Scientist: The target is small ribosomal subunit protein eS24 from Methanothermobacter thermautotrophicus: MEINIIEEKENPLLNRKEIRFECLYEGESTPKVLEVKNKLVAMLDADKDLLVVDKIDQGFGEPRATGYAKIYESAEKLTEIEPEHVIKKNTEASEEEEEE

The starting binder is a nanobody: QLQLVETGGGLVKPGGSLRLSCVVSGFTEDYYYDAWVRQAPGKELEWVSTIISHNGNTYYEDSVRGRFTISTDNAKNTLYLQMSSLKPEDTAVYYCARAPFSIFGYLPETAPWGQGTQVTVSS

Predicted structure:
Amino acid sequence: MEINIIEEKENPLLNRKEIRFECLYEGESTPKVLEVKNKLVAMLDADKDLLVVDKIDQGFGEPRATGYAKIYESAEKLTEIEPEHVIKKNTEASEEEEEE
Amino acid sequence: QLQLVETGGGLVKPGGSLRLSCVVSGFTEDYYYDAWVRQAPGKELEWVSTIISHNGNTYYEDSVRGRFTISTDNAKNTLYLQMSSLKPEDTAVYYCARAPFSIFGYLPETAPWGQGTQVTVSS
């Protein structure tokens, strides 16, 4: 899987960096949130506790997906701002959480 | 469609208080945040305060912390900014915004701001 950063912007209203990216996964399975997160952390030399992958939109009929990610200033800001369901998608496993 | 109407601005002496209101309509997202920004004459937009819809947490720019309070009506159509201990440097046009929480590229200069309300702090 190959990831290309399309655009980076600062959001001063929430004190976070917002990232639009593209995943190319020819001959592979559909990208998972945690798989994408780990690659983004390595590419951007980011702290994995500060980076959140929000969603991944798959292209029709192509091994290509686009996605959105966010980088916060601190883990405290991330946990205070992000909805819990997004946080859980960005951690290894949910414990005994009910889905919505 | 989203519409924002700011009111409550005016002329006030240093040390005075004002309460700004923002009526929001045409917004249907479940997860969002509300913000106040301001633009002083000849300056760029400056973030003032944010309130998060899903947990009620509030955030303030350093120069207004302790003096300004952001809040919302539980009826969910009005955002407030209570300003106290006003200083001449608070003089600006104040704008409100509401944005979906998970949307890329919502920048102050490109956001769908309202018309703004003028606050003037002068002796």

How does it sit on the target?

Colleague: The prediction can't place it with any confidence. Every structure and outcome here is computed, not measured in a lab. Residue numbers run sequentially along each chain, with no antibody numbering scheme.

Scientist: Tighter or looser binding after Asn57Ile, in the binder's CDR2?

Colleague: Tighter, by prediction. The nanobody now has a defined position, with Ile57 against target Glu80. Glutamate has a hydrocarbon stem beneath its charge, which may suit isoleucine better than a polar amide. This becomes the best design so far, and each candidate builds on, and is compared with, whichever design holds that place.

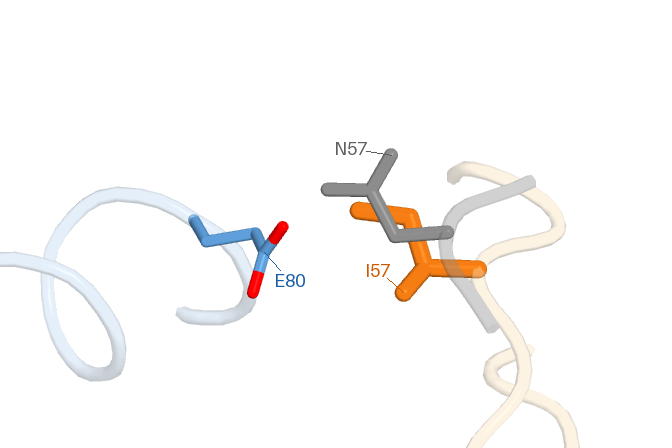
Asn57Ile beside target Glu80, with the old side chain gray, the new one orange and target residues blue. Throughout, dashed lines are the polar contacts of just the one model drawn; the text goes by what most predictions agree on, which may be fewer bonds.

Scientist: Is the Phe104Asp variant, in CDR3, predicted to be the better binder?

Colleague: No, predicted worse. The binder's phenylalanine lies across target Glu18, Ile19, Arg20 and Tyr68, and with aspartate the whole placement becomes uncertain. A negative charge near Glu18 is a plausible cause.

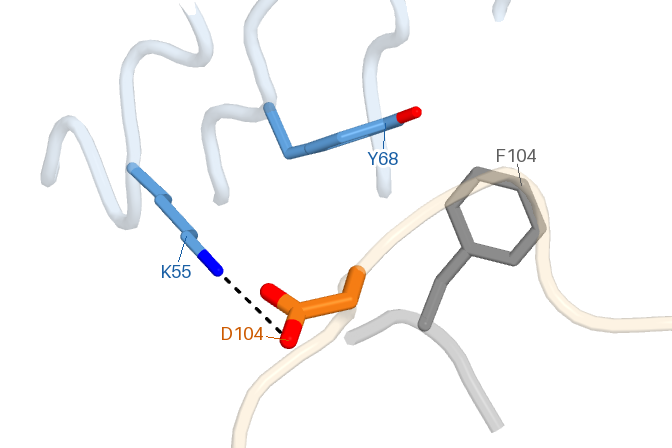
Phe104Asp with target Lys55 and Tyr68, the old binder overlaid on the new pose.

Scientist: Evaluate Ser102Phe, in the same loop: better binder, worse binder, or equivalent?

Colleague: A worse binder, as modelled. The serine only grazes target Asp54, yet replacing it leaves no reliable binding arrangement. I'd infer that a large, oily ring fits poorly in this polar spot.

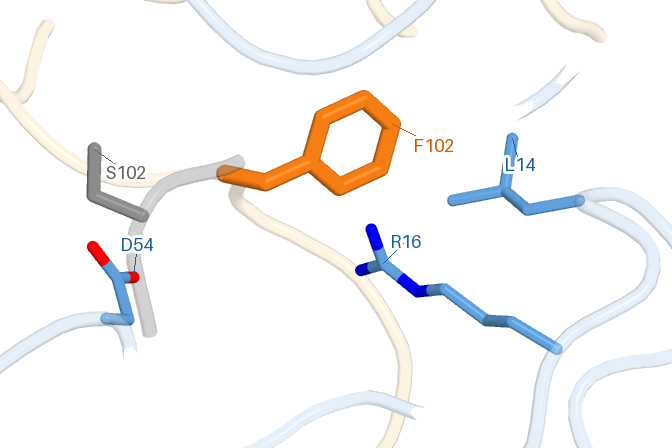
Ser102Phe with target Leu14, Arg16 and Asp54.

Scientist: Tighter or looser after Phe104Tyr?

Colleague: Neither, really, in the prediction. Tyrosine hydrogen-bonds to target Glu7 and rests against Glu7, Lys9 and Glu18, leaving Ile19, Arg20 and Tyr68. Elsewhere, binder Tyr31 loses target Pro83 and His85, and binder His54 also loses Pro83. The gains and losses may cancel, and Phe104 stays.

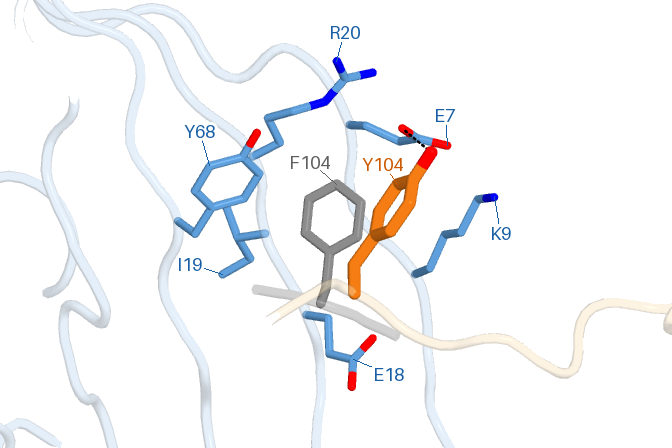
Phe104Tyr with target Glu7, Lys9, Glu18, Ile19, Arg20 and Tyr68.

Scientist: Is Thr50Met, in CDR2, expected to bind better?

Colleague: No, predicted worse. The threonine hydrogen-bonds to the backbone of target Leu13, while the methionine variant can't be placed confidently. Methionine lacks the hydroxyl and is longer, so it may crowd a close approach to that target loop.

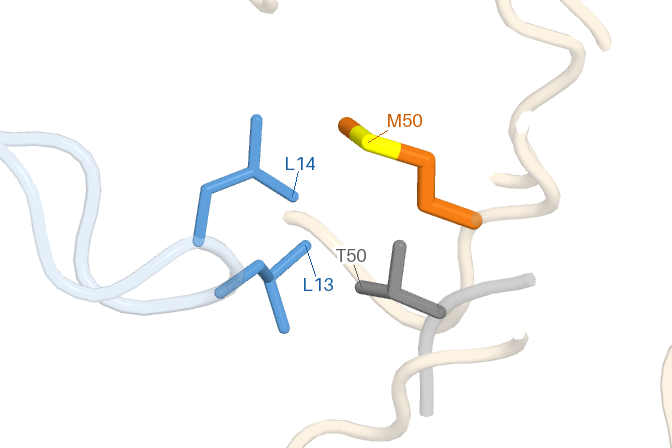
Thr50Met with target Leu13 and Leu14.

Scientist: How does Tyr59Trp, also in CDR2, come out: better, worse or equivalent?

Colleague: Equivalent in predicted binding. Both rings lie against target Lys77 and Ile81, on a helix. Tryptophan gives up tyrosine's hydrogen bond to target Glu80 and reaches Leu14. Binder Thr50 also settles against target Leu13, and the backbones of binder Ser102 and Ile103 hydrogen-bond to target Tyr68. None of it adds up to an advantage, so Tyr59 remains.

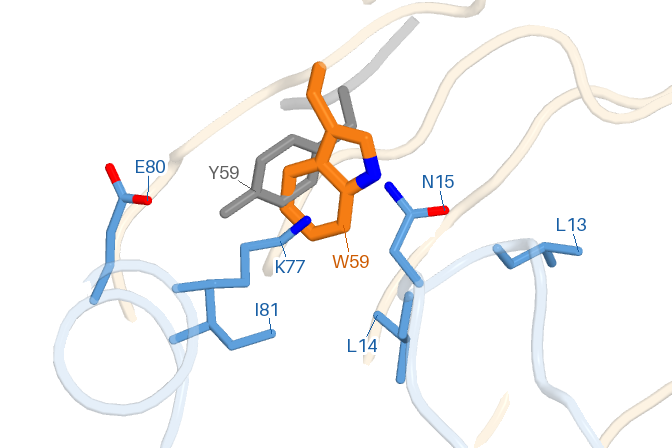
Tyr59Trp with target Leu13, Leu14, Asn15, Lys77, Glu80 and Ile81.

Scientist: Tighter or looser with Thr50Arg?

Colleague: Looser, by prediction. Threonine's bond to the target's Leu13 backbone again gives way to an uncertain complex. Neutral methionine and charged arginine both fare worse, which suggests that their shared length matters more than charge.

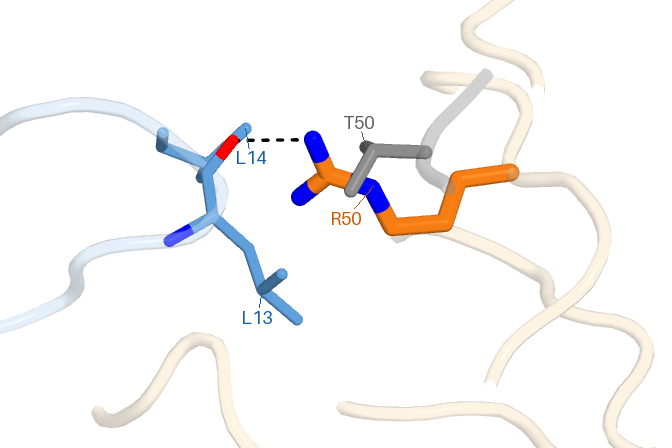
Thr50Arg with target Leu13 and Leu14.

Scientist: Is the Phe104Gln candidate predicted to be the better binder?

Colleague: No, predicted comparable. Glutamine gives up the ring's packing along the target's strands and only brushes Lys55 and Tyr68. Other contacts may compensate: binder Trp47 with target Pro12, binder Thr50 with target Leu13, and binder Ile103 with target Glu18. Phe104 stays, but a ring seems dispensable, which points more firmly to charge as aspartate's problem.

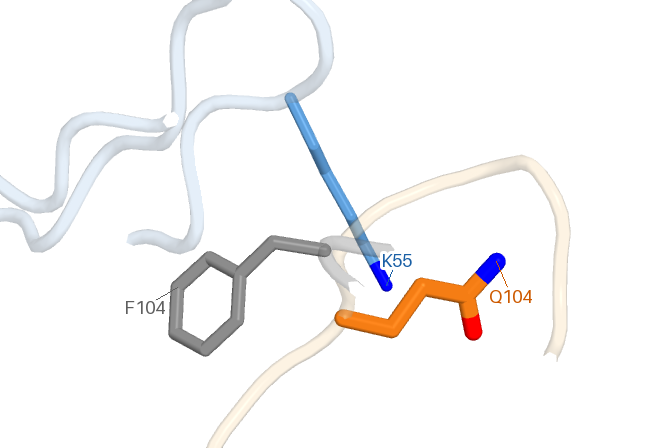
Phe104Gln with target Lys55, the old binder overlaid on the new pose.

Scientist: Evaluate Ile57His: better, worse or equivalent?

Colleague: A worse binder, as computed. Isoleucine leans on target Glu80, whereas histidine leaves the nanobody's position unresolved, as asparagine does. Both are polar, so this position seems to prefer a nonpolar side chain even beside an acid.

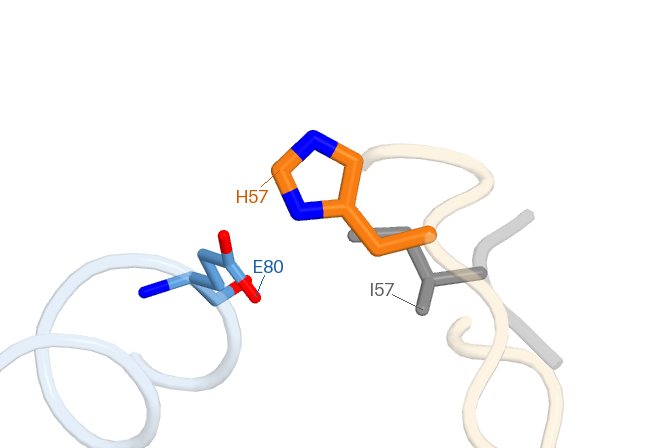
Ile57His with target Glu80.

Scientist: Tighter or looser after Ile103Gly, in CDR3?

Colleague: Predicted tighter. The isoleucine hardly reaches target Tyr68, while glycine makes a backbone hydrogen bond to target Asp54. Removing a branched side chain probably frees the loop to approach that strand. The gain comes even though binder Ala35 loses its contact with target Leu13 and binder Thr50 loses its hydrogen bond there, so that bond looks nonessential. Gly103 joins Ile57 in the best design so far.

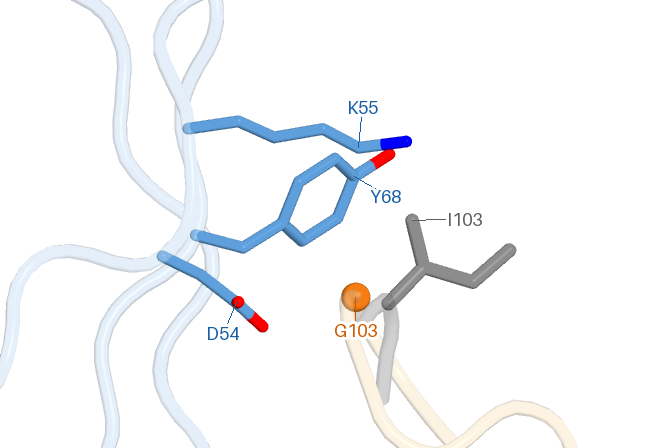
Ile103Gly with target Asp54, Lys55 and Tyr68.

Scientist: Is Phe101Ile, in the same loop, predicted to bind better?

Colleague: Yes, predicted far better. Phenylalanine touches target Leu14, Ile81, Glu82 and Pro83, and its backbone hydrogen-bonds to target Arg16. Isoleucine keeps just the Ile81 packing, but its backbone bonds to both Arg16 and Lys70 of the target. Binder Ile52 now meets Ile81 too, and binder Ala35 and Thr50 recover their contacts with target Leu13. The smaller side chain may let the surrounding surface seat more closely. This swap is carried forward.

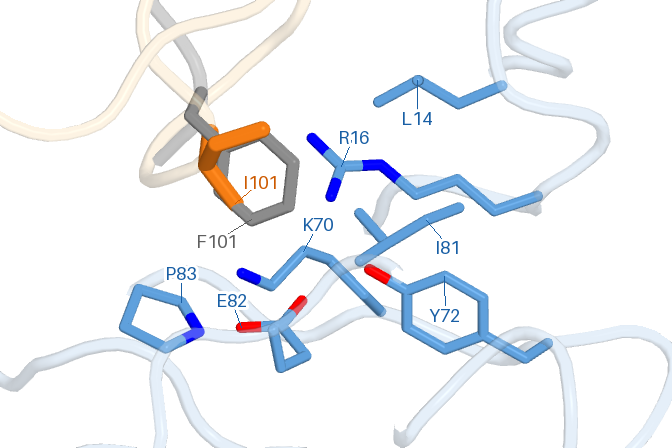
Phe101Ile with target Leu14, Arg16, Lys70, Tyr72, Ile81, Glu82 and Pro83.

Scientist: Evaluate Gly105Gln, further along CDR3: better, worse or equivalent?

Colleague: Equivalent, as modelled. The backbone keeps its hydrogen bond to target Glu18 and adds another to Asn11. Binder Tyr106 gains target Lys9 and Glu10, and binder Leu107 gains target Leu13. Against that, binder Ala35 leaves Leu13, and hydrogen bonds disappear between binder His54 and target Ile81 and between binder Ile101 and target Lys70. It looks like an even trade, and Gly105 stays.

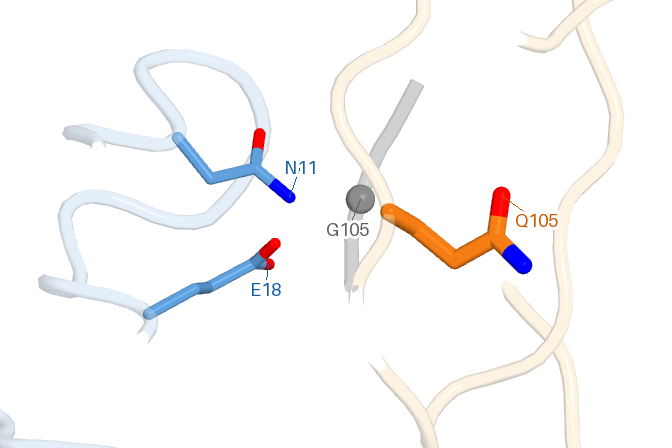
Gly105Gln with target Asn11 and Glu18.

Scientist: Tighter or looser after Ala35His, in CDR1?

Colleague: Looser, in the prediction. Either side chain touches target Leu13, but with histidine, binder Tyr33 loses its packing there and binder Thr50 its hydrogen bond. Binder Ile52 also leaves target Ile81, though binder Ser102 moves against target Asp54. The bulkier ring probably holds Leu13 away from its other partners.

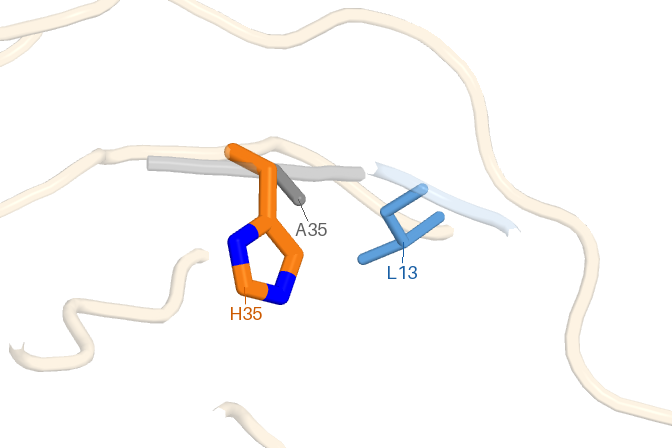
Ala35His with target Leu13.

Scientist: Is Ala97Ile, at the base of CDR3, predicted to be the better binder?

Colleague: No, predicted comparable. Isoleucine turns a marginal contact with target Leu13 into proper packing, and binder Ser102 hydrogen-bonds to target Asp54. But the backbone bonds from binder Ile101 to target Lys70 and from binder Gly103 to target Asp54 go, as does binder Leu107's contact with target Lys9. Filling that space seems to shift the loop for no net benefit, so Ala97 remains.

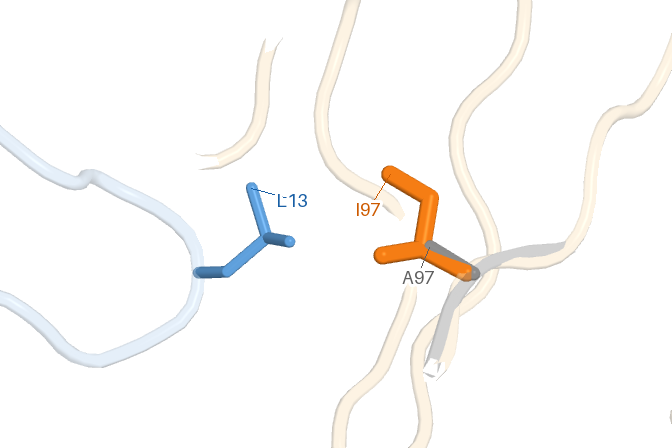
Ala97Ile with target Leu13.

Scientist: And Ser102Asp: better binder, worse binder, or equivalent?

Colleague: Equivalent, by prediction. Serine skims target Asp54 and Lys70. Aspartate lies against target Lys55 and forms a salt bridge with it, but sits near the like charge of Asp54. Binder Trp47 gains target Pro12, while binder His54, Ile101 and Gly103 lose their hydrogen bonds to target Ile81, Lys70 and Asp54, respectively. Those costs may offset the salt bridge, and Ser102 is kept.

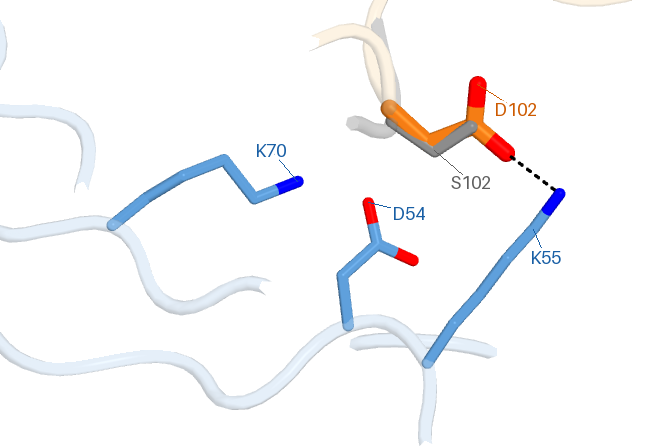
Ser102Asp with target Asp54, Lys55 and Lys70.

Scientist: Tighter or looser after Asn55Lys, in CDR2?

Colleague: Predicted looser. Asparagine hydrogen-bonds to the backbone of target Glu80, whereas lysine lies along Glu80 and bonds to the backbone of target Thr79. Binder His54 loses its bond to target Ile81, and binder Phe104 loses target Glu7 and Lys9. New contacts from binder Trp47, Ile101 and Ser102 to target Pro12, Glu82 and Asp54, respectively, apparently don't compensate. Despite the nearby acids, a short amide seems to fit better than a long positive side chain.

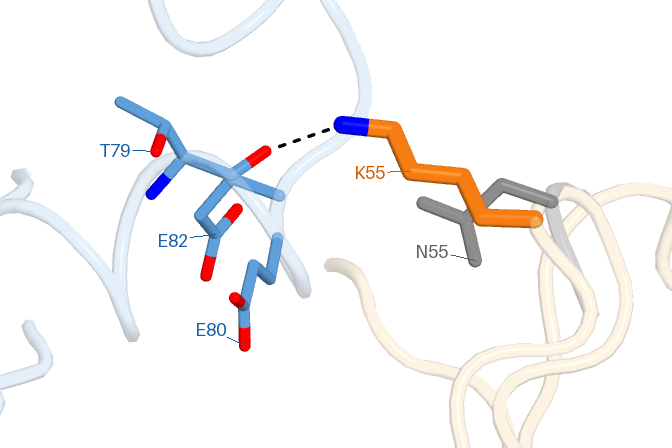
Asn55Lys with target Thr79, Glu80 and Glu82.

Scientist: Which design comes out best overall?

Colleague: The one carrying Asn57Ile, Ile103Gly and Phe101Ile: QLQLVETGGGLVKPGGSLRLSCVVSGFTEDYYYDAWVRQAPGKELEWVSTIISHNGITYYEDSVRGRFTISTDNAKNTLYLQMSSLKPEDTAVYYCARAPISGFGYLPETAPWGQGTQVTVSS

It is predicted to bind far better than the start, with moderate confidence in the modelled interface.

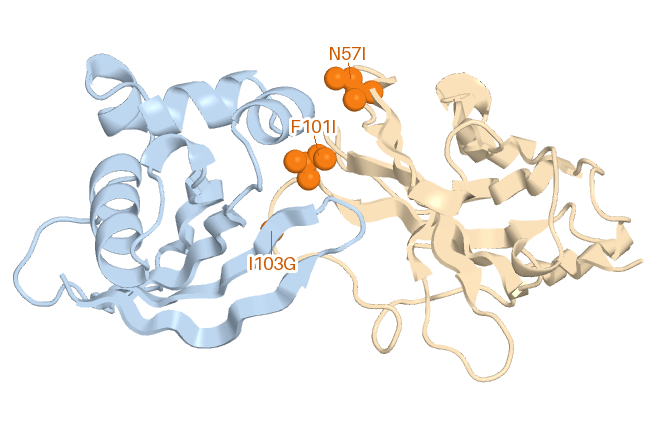
The whole final complex, with the target pale blue, the binder pale orange and the side chains that differ from the start as orange spheres.

Scientist: So what does this target want from a binder?

Colleague: The predictions favor a close fit around the target's Leu13 loop, held by binder Tyr33, Ala35, Trp47 and Thr50, with small side chains at 35 and 50. Along the target's stretch from Lys77 to His85, they favor nonpolar Ile57, a short hydrogen-bonding Asn55 and an aromatic ring at binder position 59, supported by binder Tyr31, Ile52 and His54.

In CDR3, they favor backbone hydrogen bonds to the target's strand residues Arg16, Glu18, Asp54 and Lys70, with isoleucine at binder position 101 and glycine at 103. Binder Phe104 covers the strands, although tyrosine or glutamine does comparably in an earlier design. On the binder, the predictions argue against bulk at 35, 50 and 102, phenylalanine at 101, asparagine or histidine at 57, lysine at 55 and aspartate at 104.